Side-chain requirements of a nanobody against an antibiotic biosynthesis monooxygenase

A surface rich in glycine, alanine and proline offers a binder few side chains to grip. It must be covered closely, with partners provided for exposed backbone groups and nearby charges. Such is the problem posed by this site on an antibiotic biosynthesis monooxygenase from Actinomycetota, approached here with a 115-residue nanobody. All structures and binding outcomes below come from computation, and none has been measured.

Target sequence: MSQILVVATLKIQDGKVDEAVAALTPVVEATHEEEGCLSYVLHRDINDPNTLVFVERWASQEALNGHMQQPHMLKLVELAGTMLAEPPQITFCESLGIGSSPKGSFDS

Starting nanobody: QLQLVESGGGLVQAGGSMRLSCAASRNVGKDWVGWHRQAPGKQRELVAKIYKEGIYYADSVKGRFTISRDNTKNTVYLQMNSLKVEDTAVYYCAAFVLSELQSYWGQGTQVTVSS

Predicted structure:
């Protein structure tokens, strides 16, 4: 009930996607060590190679707030300023619990 | 809610100059603020950005465009010199407010550079 799902869409400048993935890799690795990180997965838009998408699950709002203050996240925000084509689009969600498990919910 | 309002666009001859203004409804002096443009039939692109002391320019505008900030007026400017026909686009102000993790966009202002 208190899990937070985050969808973050990152439009990367032309020619900088490989550099962006390289810069994001250690961020992903550090984030996976955070206590309240249930999943943190970087995706690529299959129709637009310059668009990357994070789909994240956090155990609580407190866990997510802690993540946003981590050194690897603060450093990433500053680095992304030169690699992003737009400000990121970030949506914070809670699941509505519609339908049946496993298709309608996230179980550990 | 942050509101961003662009002004200063219009028609200008190639080689001319123009200054765009982005008025923010509150202080954005510590946030990521940038100018973007979208030419007809093209994807929107970052033109210039200011964050803290860091300034970025797209290669296509380096040496011709200057971004600056006046925090006493909550306004970010884009000075555009030596304008070219290919600079014709709708110019958008955008901000990423770090304390909210939210992005905001203005409505855009048209810049048309005639030959």
């Amino acid at each position: 009930m208190s899990q937070i799902l985050v969808v973050a869409t990152l439009k990367i400048q032309d020619g900088k996607v490989d550099e962006a993935v390289a810069a994001l890799t250690p961020v992903v690795e550090a984030t996976h060590e955070e206590e309240g990180c249930l999943s943190y997965v970087l995706h690529r838009d299959i129709n637009d190679p310059n668009t990357l998408v994070f789909v994240e699950r956090w155990a609580s709002q407190e866990a997510l707030n802690g993540h946003m203050q981590q050194p690897h996240m603060l450093k990433l925000v500053e680095l992304a300023g030169t690699m992003l084509a737009e400000p990121p689009q970030i949506t914070f969600c809670e699941s509505l619990g519609i339908g049946s498990s496993p298709k309608g919910s996230f179980d550990s | 809610q942050l509101q961003l309002v662009e002004s200063g666009g219009g028609l200008v001859q190639a080689g001319g100059s123009m200054r765009l203004s982005c008025a923010a409804s509150r202080n954005v002096g510590k946030d990521w603020v940038g100018w973007h443009r979208q030419a007809p039939g093209k994807q929107r692109e970052l033109v210039a950005k200011i964050y803290k002391e860091g300034i970025y320019y797209a290669d296509s505008v380096k040496g011709r465009f200057t971004i600056s900030r006046d925090n006493t007026k909550n306004t970010v400017y884009l000075q555009m010199n030596s304008l070219k026909v290919e600079d014709t686009a709708v110019y958008y102000c955008a901000a990423f407010v770090l304390s909210e993790l939210q992005s905001y966009w203005g409505q855009g202002t048209q810049v048309t550079v005639s030959s």

Residues are numbered sequentially along each chain, without an antibody numbering scheme. At the start, the nanobody's framework meets a target loop: H36 hydrogen-bonds to the backbone of target A85, L46 rests on that alanine, R44 forms a salt bridge with target E86, and W105 covers target E86 and P87. Among the binding loops, CDR1 sets W32 against target G81 and P87, CDR2 reaches target E78 and G81, and CDR3 spans target M68, P87, P88, I90 and F92. Each candidate is made from, and compared with, the best design so far, called the incumbent.

(1) The first candidate carries G54D, and its predicted affinity for the target is improved. The CDR2 glycine has no stable contact, whereas aspartate grazes target G81 and T82. So light a touch explains little, and an effect on loop flexibility is possible. G54D is carried forward.

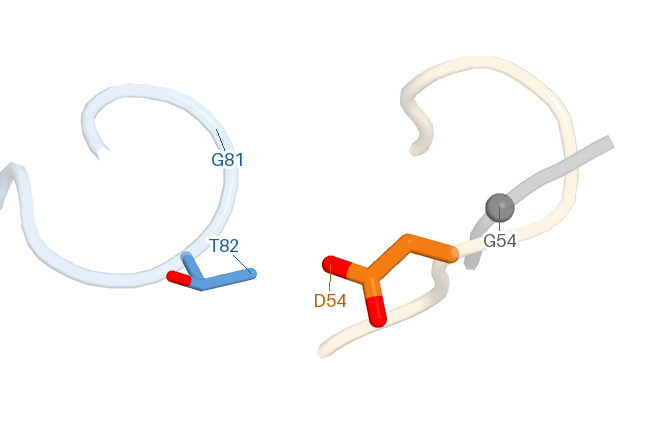
G54D beside target G81 and T82, with the old side chain in gray, the new one in orange and target residues in blue. In every panel, a dashed line is a polar contact in that particular model; the discussion ignores those that don't recur across predictions.

(2) With A95V+F96V, predicted binding goes down sharply. In the incumbent's CDR3, A95 only brushes target P87, while F96 lies against target P87, P88 and I90. The candidate cannot be placed reliably on the target. Adjacent β-branched valines may distort the loop, but their effects are not separated, and neither is kept.

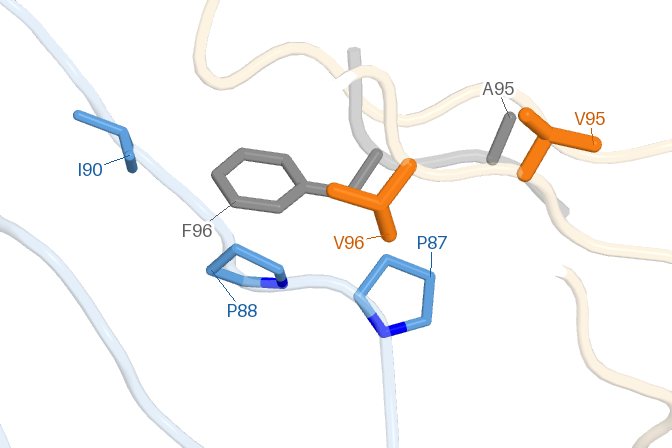
A95V+F96V near target P87, P88 and I90.

(3) Per the model, L98Y probably leaves recognition of the target about the same. The CDR3 leucine contacts target V77; tyrosine keeps that contact, adds target L74 and hydrogen-bonds to the backbone of target M68. These additions bring no evident advantage, and L98 stays.

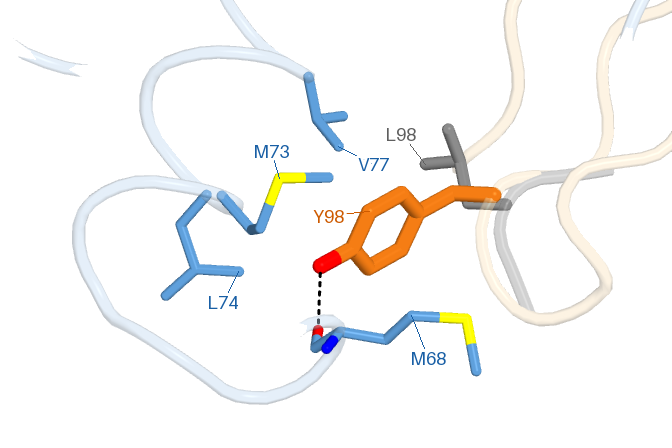
L98Y among target M68, M73, L74 and V77.

(4) Introduced into this binder, Y56D+F96W is a large improvement for predicted binding. In CDR2, Y56 scarcely reaches target Q13, whereas D56 rests against it, hydrogen-bonds to it and forms a salt bridge with target K16. A carboxylate suits this pairing of an amide and a positive charge. W96 gives up target I90 but spreads its larger ring over V77, A80 and L84 as well as both prolines. Elsewhere, binder W32 gains target L84 and a hydrogen bond to the target G81 backbone, binder L46 reaches target Q13, and binder L101 leaves target M68. Either replacement could account for the gain, and both enter the incumbent.

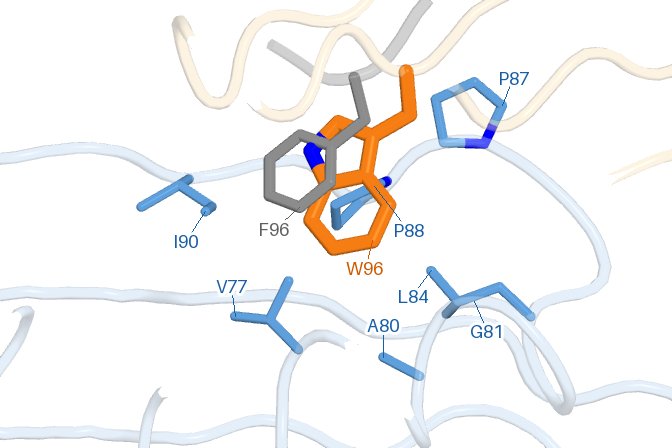
F96W with target V77, A80, L84, P87, P88 and I90.

(5) Y51H+A95L appears to impair modelled binding severely. Y51 in CDR2 hydrogen-bonds to target E78 and lies on G81, and the shorter histidine retains only the latter contact. L95, like alanine, merely skims target P87. Binder L101 regains target M68, but binder W32 loses target L84, and binder S103 loses its hydrogen bond to the target P88 backbone. The missing bond to E78 is a plausible cause, although L95 may contribute. The incumbent stands.

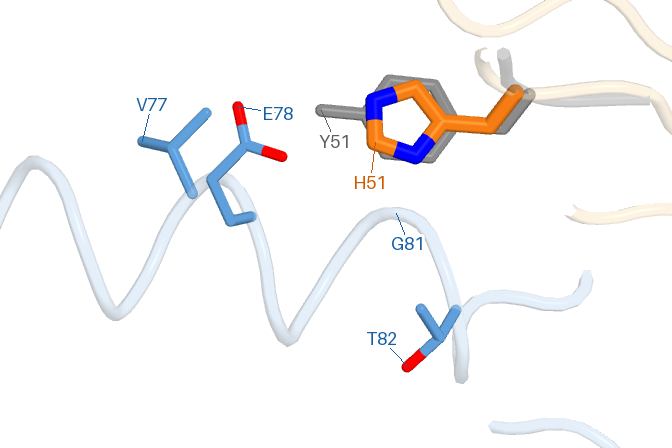
Y51H facing target V77, E78, G81 and T82.

(6) Predicted affinity after Y51K is greatly reduced. Lysine might in principle pair with target E78, yet no dependable complex emerges. This single replacement suggests that a positive charge cannot stand in for tyrosine's ring over target G81 and its hydrogen bond to E78. Y51 is retained.

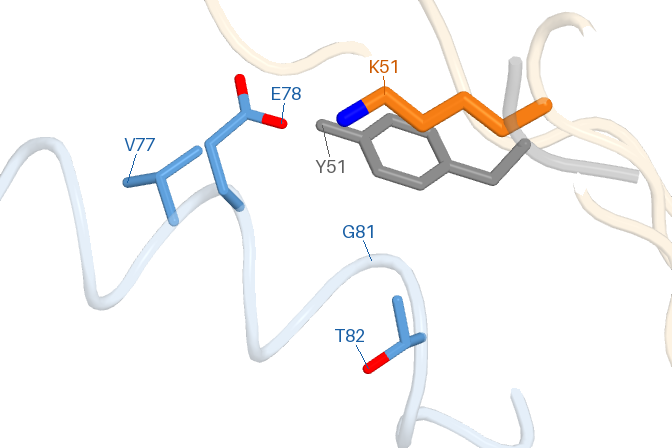
Y51K, laid onto the earlier design's pose, near target E78 and G81.

(7) The next candidate carries A95R+W96S, and its computed affinity is improved. R95 touches target P87 as lightly as alanine does, while S96 keeps only P87 from the tryptophan's broad footprint. Binder L98 moves from target V77 onto the vacated A80 and P88, and binder L101 regains target M68. Binder W32 and S103 lose their hydrogen bonds to the target backbone. Repacking of CDR3 may compensate for the missing ring, but the contacts neither fully explain the gain nor assign it to one replacement. Both are carried forward.

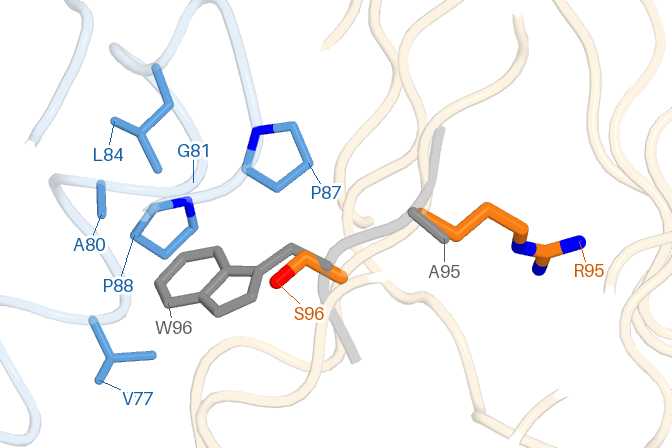
A95R+W96S with target V77, A80, L84, P87 and P88.

(8) With L98Y in this new background, predicted binding goes down steeply. Tyrosine again reaches target L74, V77 and the M68 backbone, now abandoning A80 and P88. Binder S96 loses target P87, binder L101 trades target I90 for F92, and binder S103 recovers its backbone hydrogen bond. The contrast with candidate 3 suggests that, once position 96 is small, residue 98 must cover the patch left open. L98 stays.

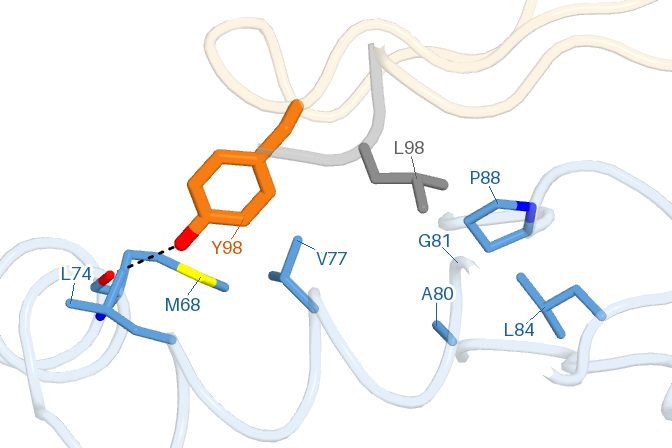
L98Y with target M68, L74, V77, A80 and P88.

(9) Per the model, D56P+L98I probably impairs recognition of the target severely. No trustworthy pose is obtained, so the new contacts are unknown. Proline cannot reproduce the aspartate's polar bonds to target Q13 and K16, and isoleucine may fit target A80 and P88 differently from leucine. Neither replacement is kept.

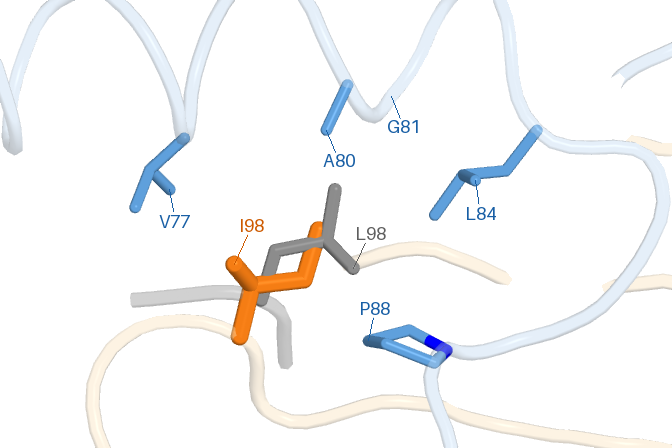
L98I near target V77, A80, L84 and P88.

(10) Introduced together, W32Y+Y51W is a major setback for predicted binding. The incumbent's W32 covers target G81 and the loop from L84 to P87, while its Y51 bonds to target E78. The candidate shrinks one ring, enlarges the other and has no reliable placement. Aromatic character alone seems insufficient at one or both positions, and the incumbent remains.

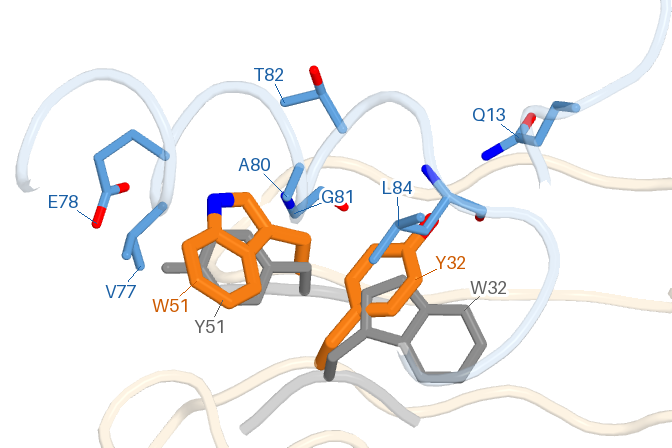
W32Y+Y51W, laid onto the earlier design's pose, near target Q13, E78, G81 and L84.

(11) W32M+R95Y appears to weaken modelled binding greatly. The geometry of the complex becomes uncertain. Flexible methionine may be a poor substitute for a flat indole across the target loop, but R95 could matter to CDR3 despite its marginal contact with target P87. The pair is discarded.

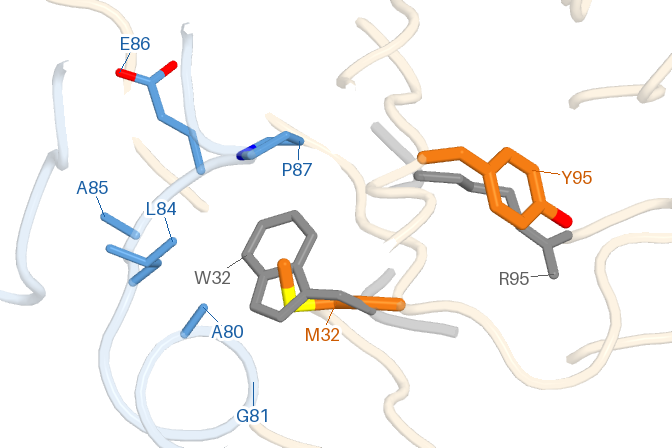
W32M+R95Y beside target G81, L84, A85, E86 and P87.

(12) Predicted affinity after D56G+L98F is much reduced. G56 has no lasting contact, forfeiting target Q13 and K16. F98 keeps target A80 and P88 and adds V77, G81 and L84, while binder S103 bonds to the target P88 backbone. The wider nonpolar coverage does not rescue the pair, although phenylalanine's own effect remains unknown. The incumbent holds.

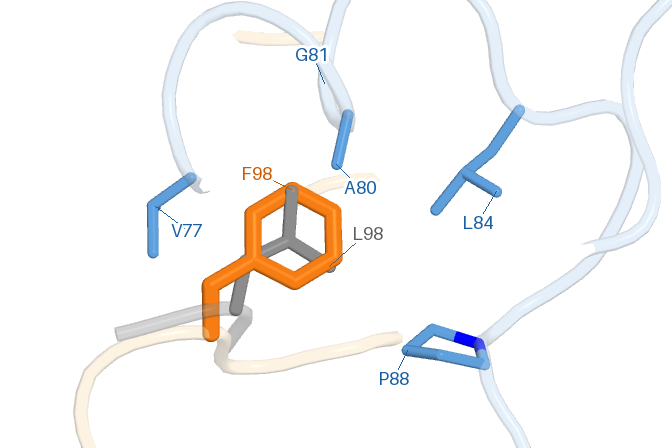
L98F among target V77, A80, G81, L84 and P88.

(13) This candidate carries K52G+L101Y, and its predicted affinity is worsened. Glycine removes the CDR2 salt bridge to target E78, which pairs with binder K30 instead. In CDR3, Y101 retains the leucine's contacts with target M68 and I90 and adds F92, and binder S103 regains its backbone hydrogen bond. The substitute salt bridge may be poorer, or tyrosine may fit less well; the contacts do not decide. Neither replacement is adopted.

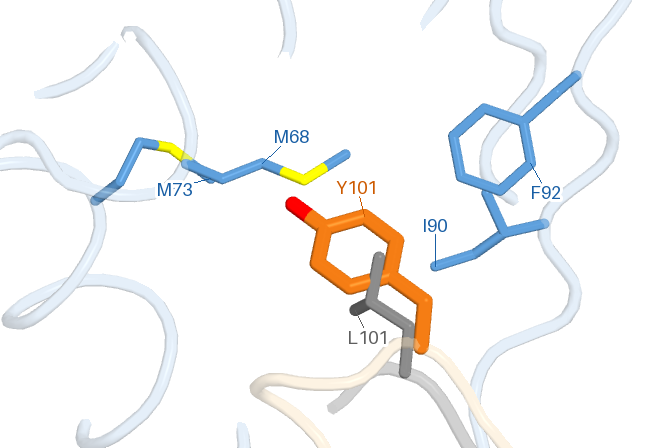
L101Y against target M68, M73, I90 and F92.

(14) With D56G alone, predicted binding falls a long way. The hydrogen bond to target Q13 and the salt bridge to target K16 disappear, and binder L98 loses target A80. Hydrogen bonds from binder W32 and S103 to the target backbone do not compensate. This isolates the value of the aspartate, which is kept, and suggests that its loss could suffice to explain candidate 12.

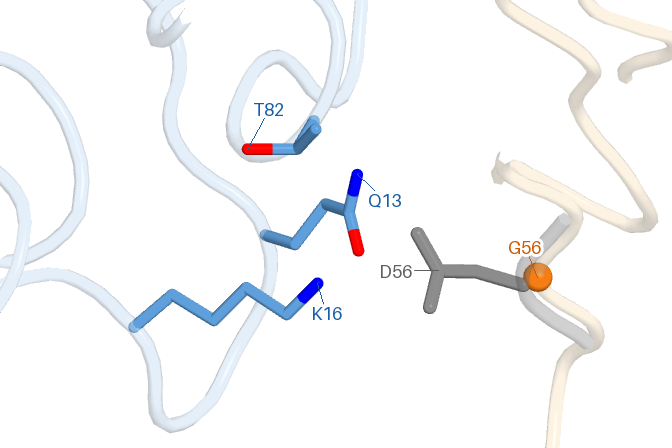
D56G near target Q13, K16 and T82.

(15) Per the model, S99Y probably leaves recognition of the target essentially unchanged. The CDR3 serine only grazes target V77, whereas tyrosine lies along target L74, V77 and E78 and hydrogen-bonds to E78. Binder L98 meanwhile shifts from target A80 to V77, which may offset those gains. S99 remains.

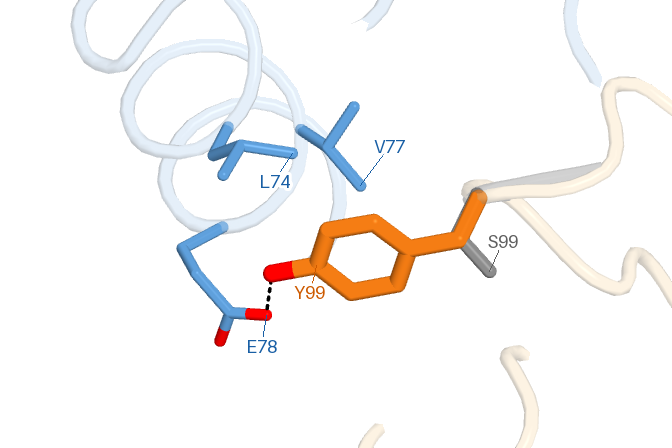
S99Y alongside target L74, V77 and E78.

(16) Introduced into the incumbent, S99N+S103F is a severe setback for computed binding. S99 is peripheral, while S103, also in CDR3, sits directly against target P87. A phenyl ring there may crowd the target loop, but without a credible pose or separate replacements this is conjecture. Both serines are kept.

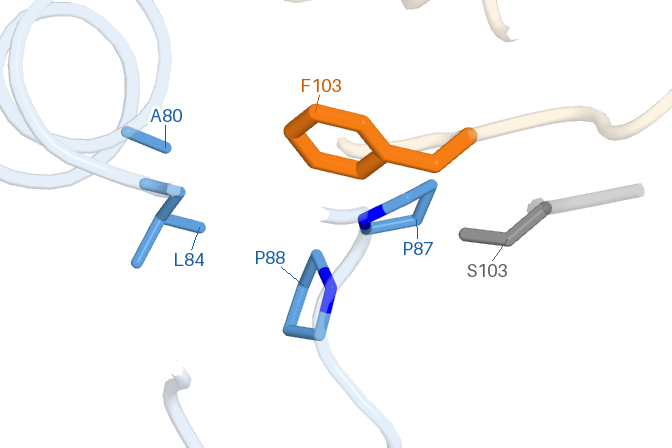
S103F near target A80, L84, P87 and P88.

(17) W32V+Y51N appears to impair predicted binding heavily. The model settles on no convincing arrangement. Valine probably cannot cover the target loop as tryptophan does, and asparagine may be too short to span target G81 and E78. Their shares in the loss are unresolved, and the incumbent is unchanged.

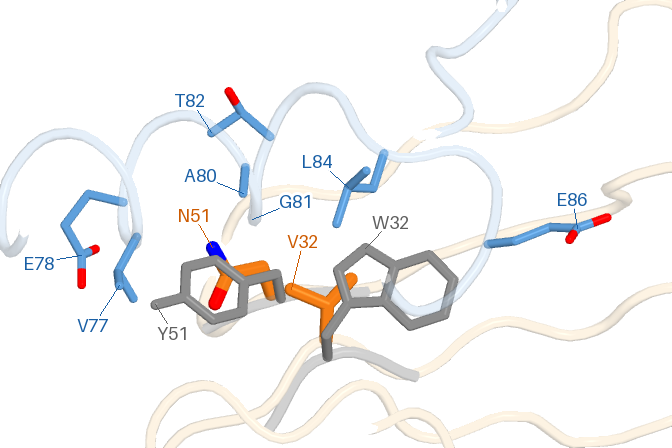
W32V+Y51N, laid onto the earlier design's pose, near target E78, G81, L84 and E86.

The best design overall is candidate 7, which differs from the start by G54D+Y56D+A95R+F96S. It is predicted to bind far better than the starting nanobody, and its interface is modelled with confidence.

Final nanobody: QLQLVESGGGLVQAGGSMRLSCAASRNVGKDWVGWHRQAPGKQRELVAKIYKEDIDYADSVKGRFTISRDNTKNTVYLQMNSLKVEDTAVYYCARSVLSELQSYWGQGTQVTVSS

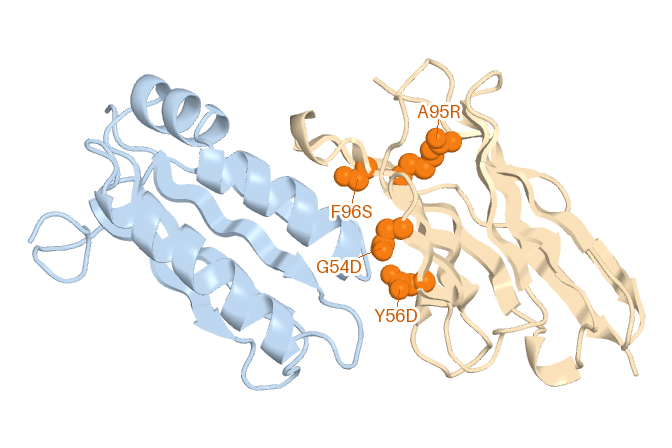
The whole final complex, with the target in pale blue, the binder in pale orange and side chains that differ from the start as orange spheres.

The predictions favor a binder that covers the target from A80 to P88 closely and meets the surrounding charges. Single replacements give the firmest evidence: aspartate at binder position 56 for target Q13 and K16, tyrosine at 51 for target E78 and G81, and aspartate at 54 beside target T82. In CDR3, the favored combination is R95 with a small S96, accompanied by leucine at 98 over target A80 and P88.

Binder W32 supplies broad aromatic coverage of the target loop, K52 a positive charge for target E78, L101 a nonpolar partner for target M68 and I90, and S103 a small side chain against target P87, although none is varied alone. Binder H36, R44, L46, K49, A94 and W105 complete the modelled interface with backbone hydrogen bonds, a salt bridge and packing, and remain untested.

The predictions disfavor removing the carboxylate at binder position 56, exchanging Y51 for lysine, and placing tyrosine at 98 alongside R95 and S96. Every pair that replaces W32 also fares poorly. Additional contacts alone are an unreliable guide to predicted affinity at this site, where the value of a side chain can depend on what its neighbors already cover.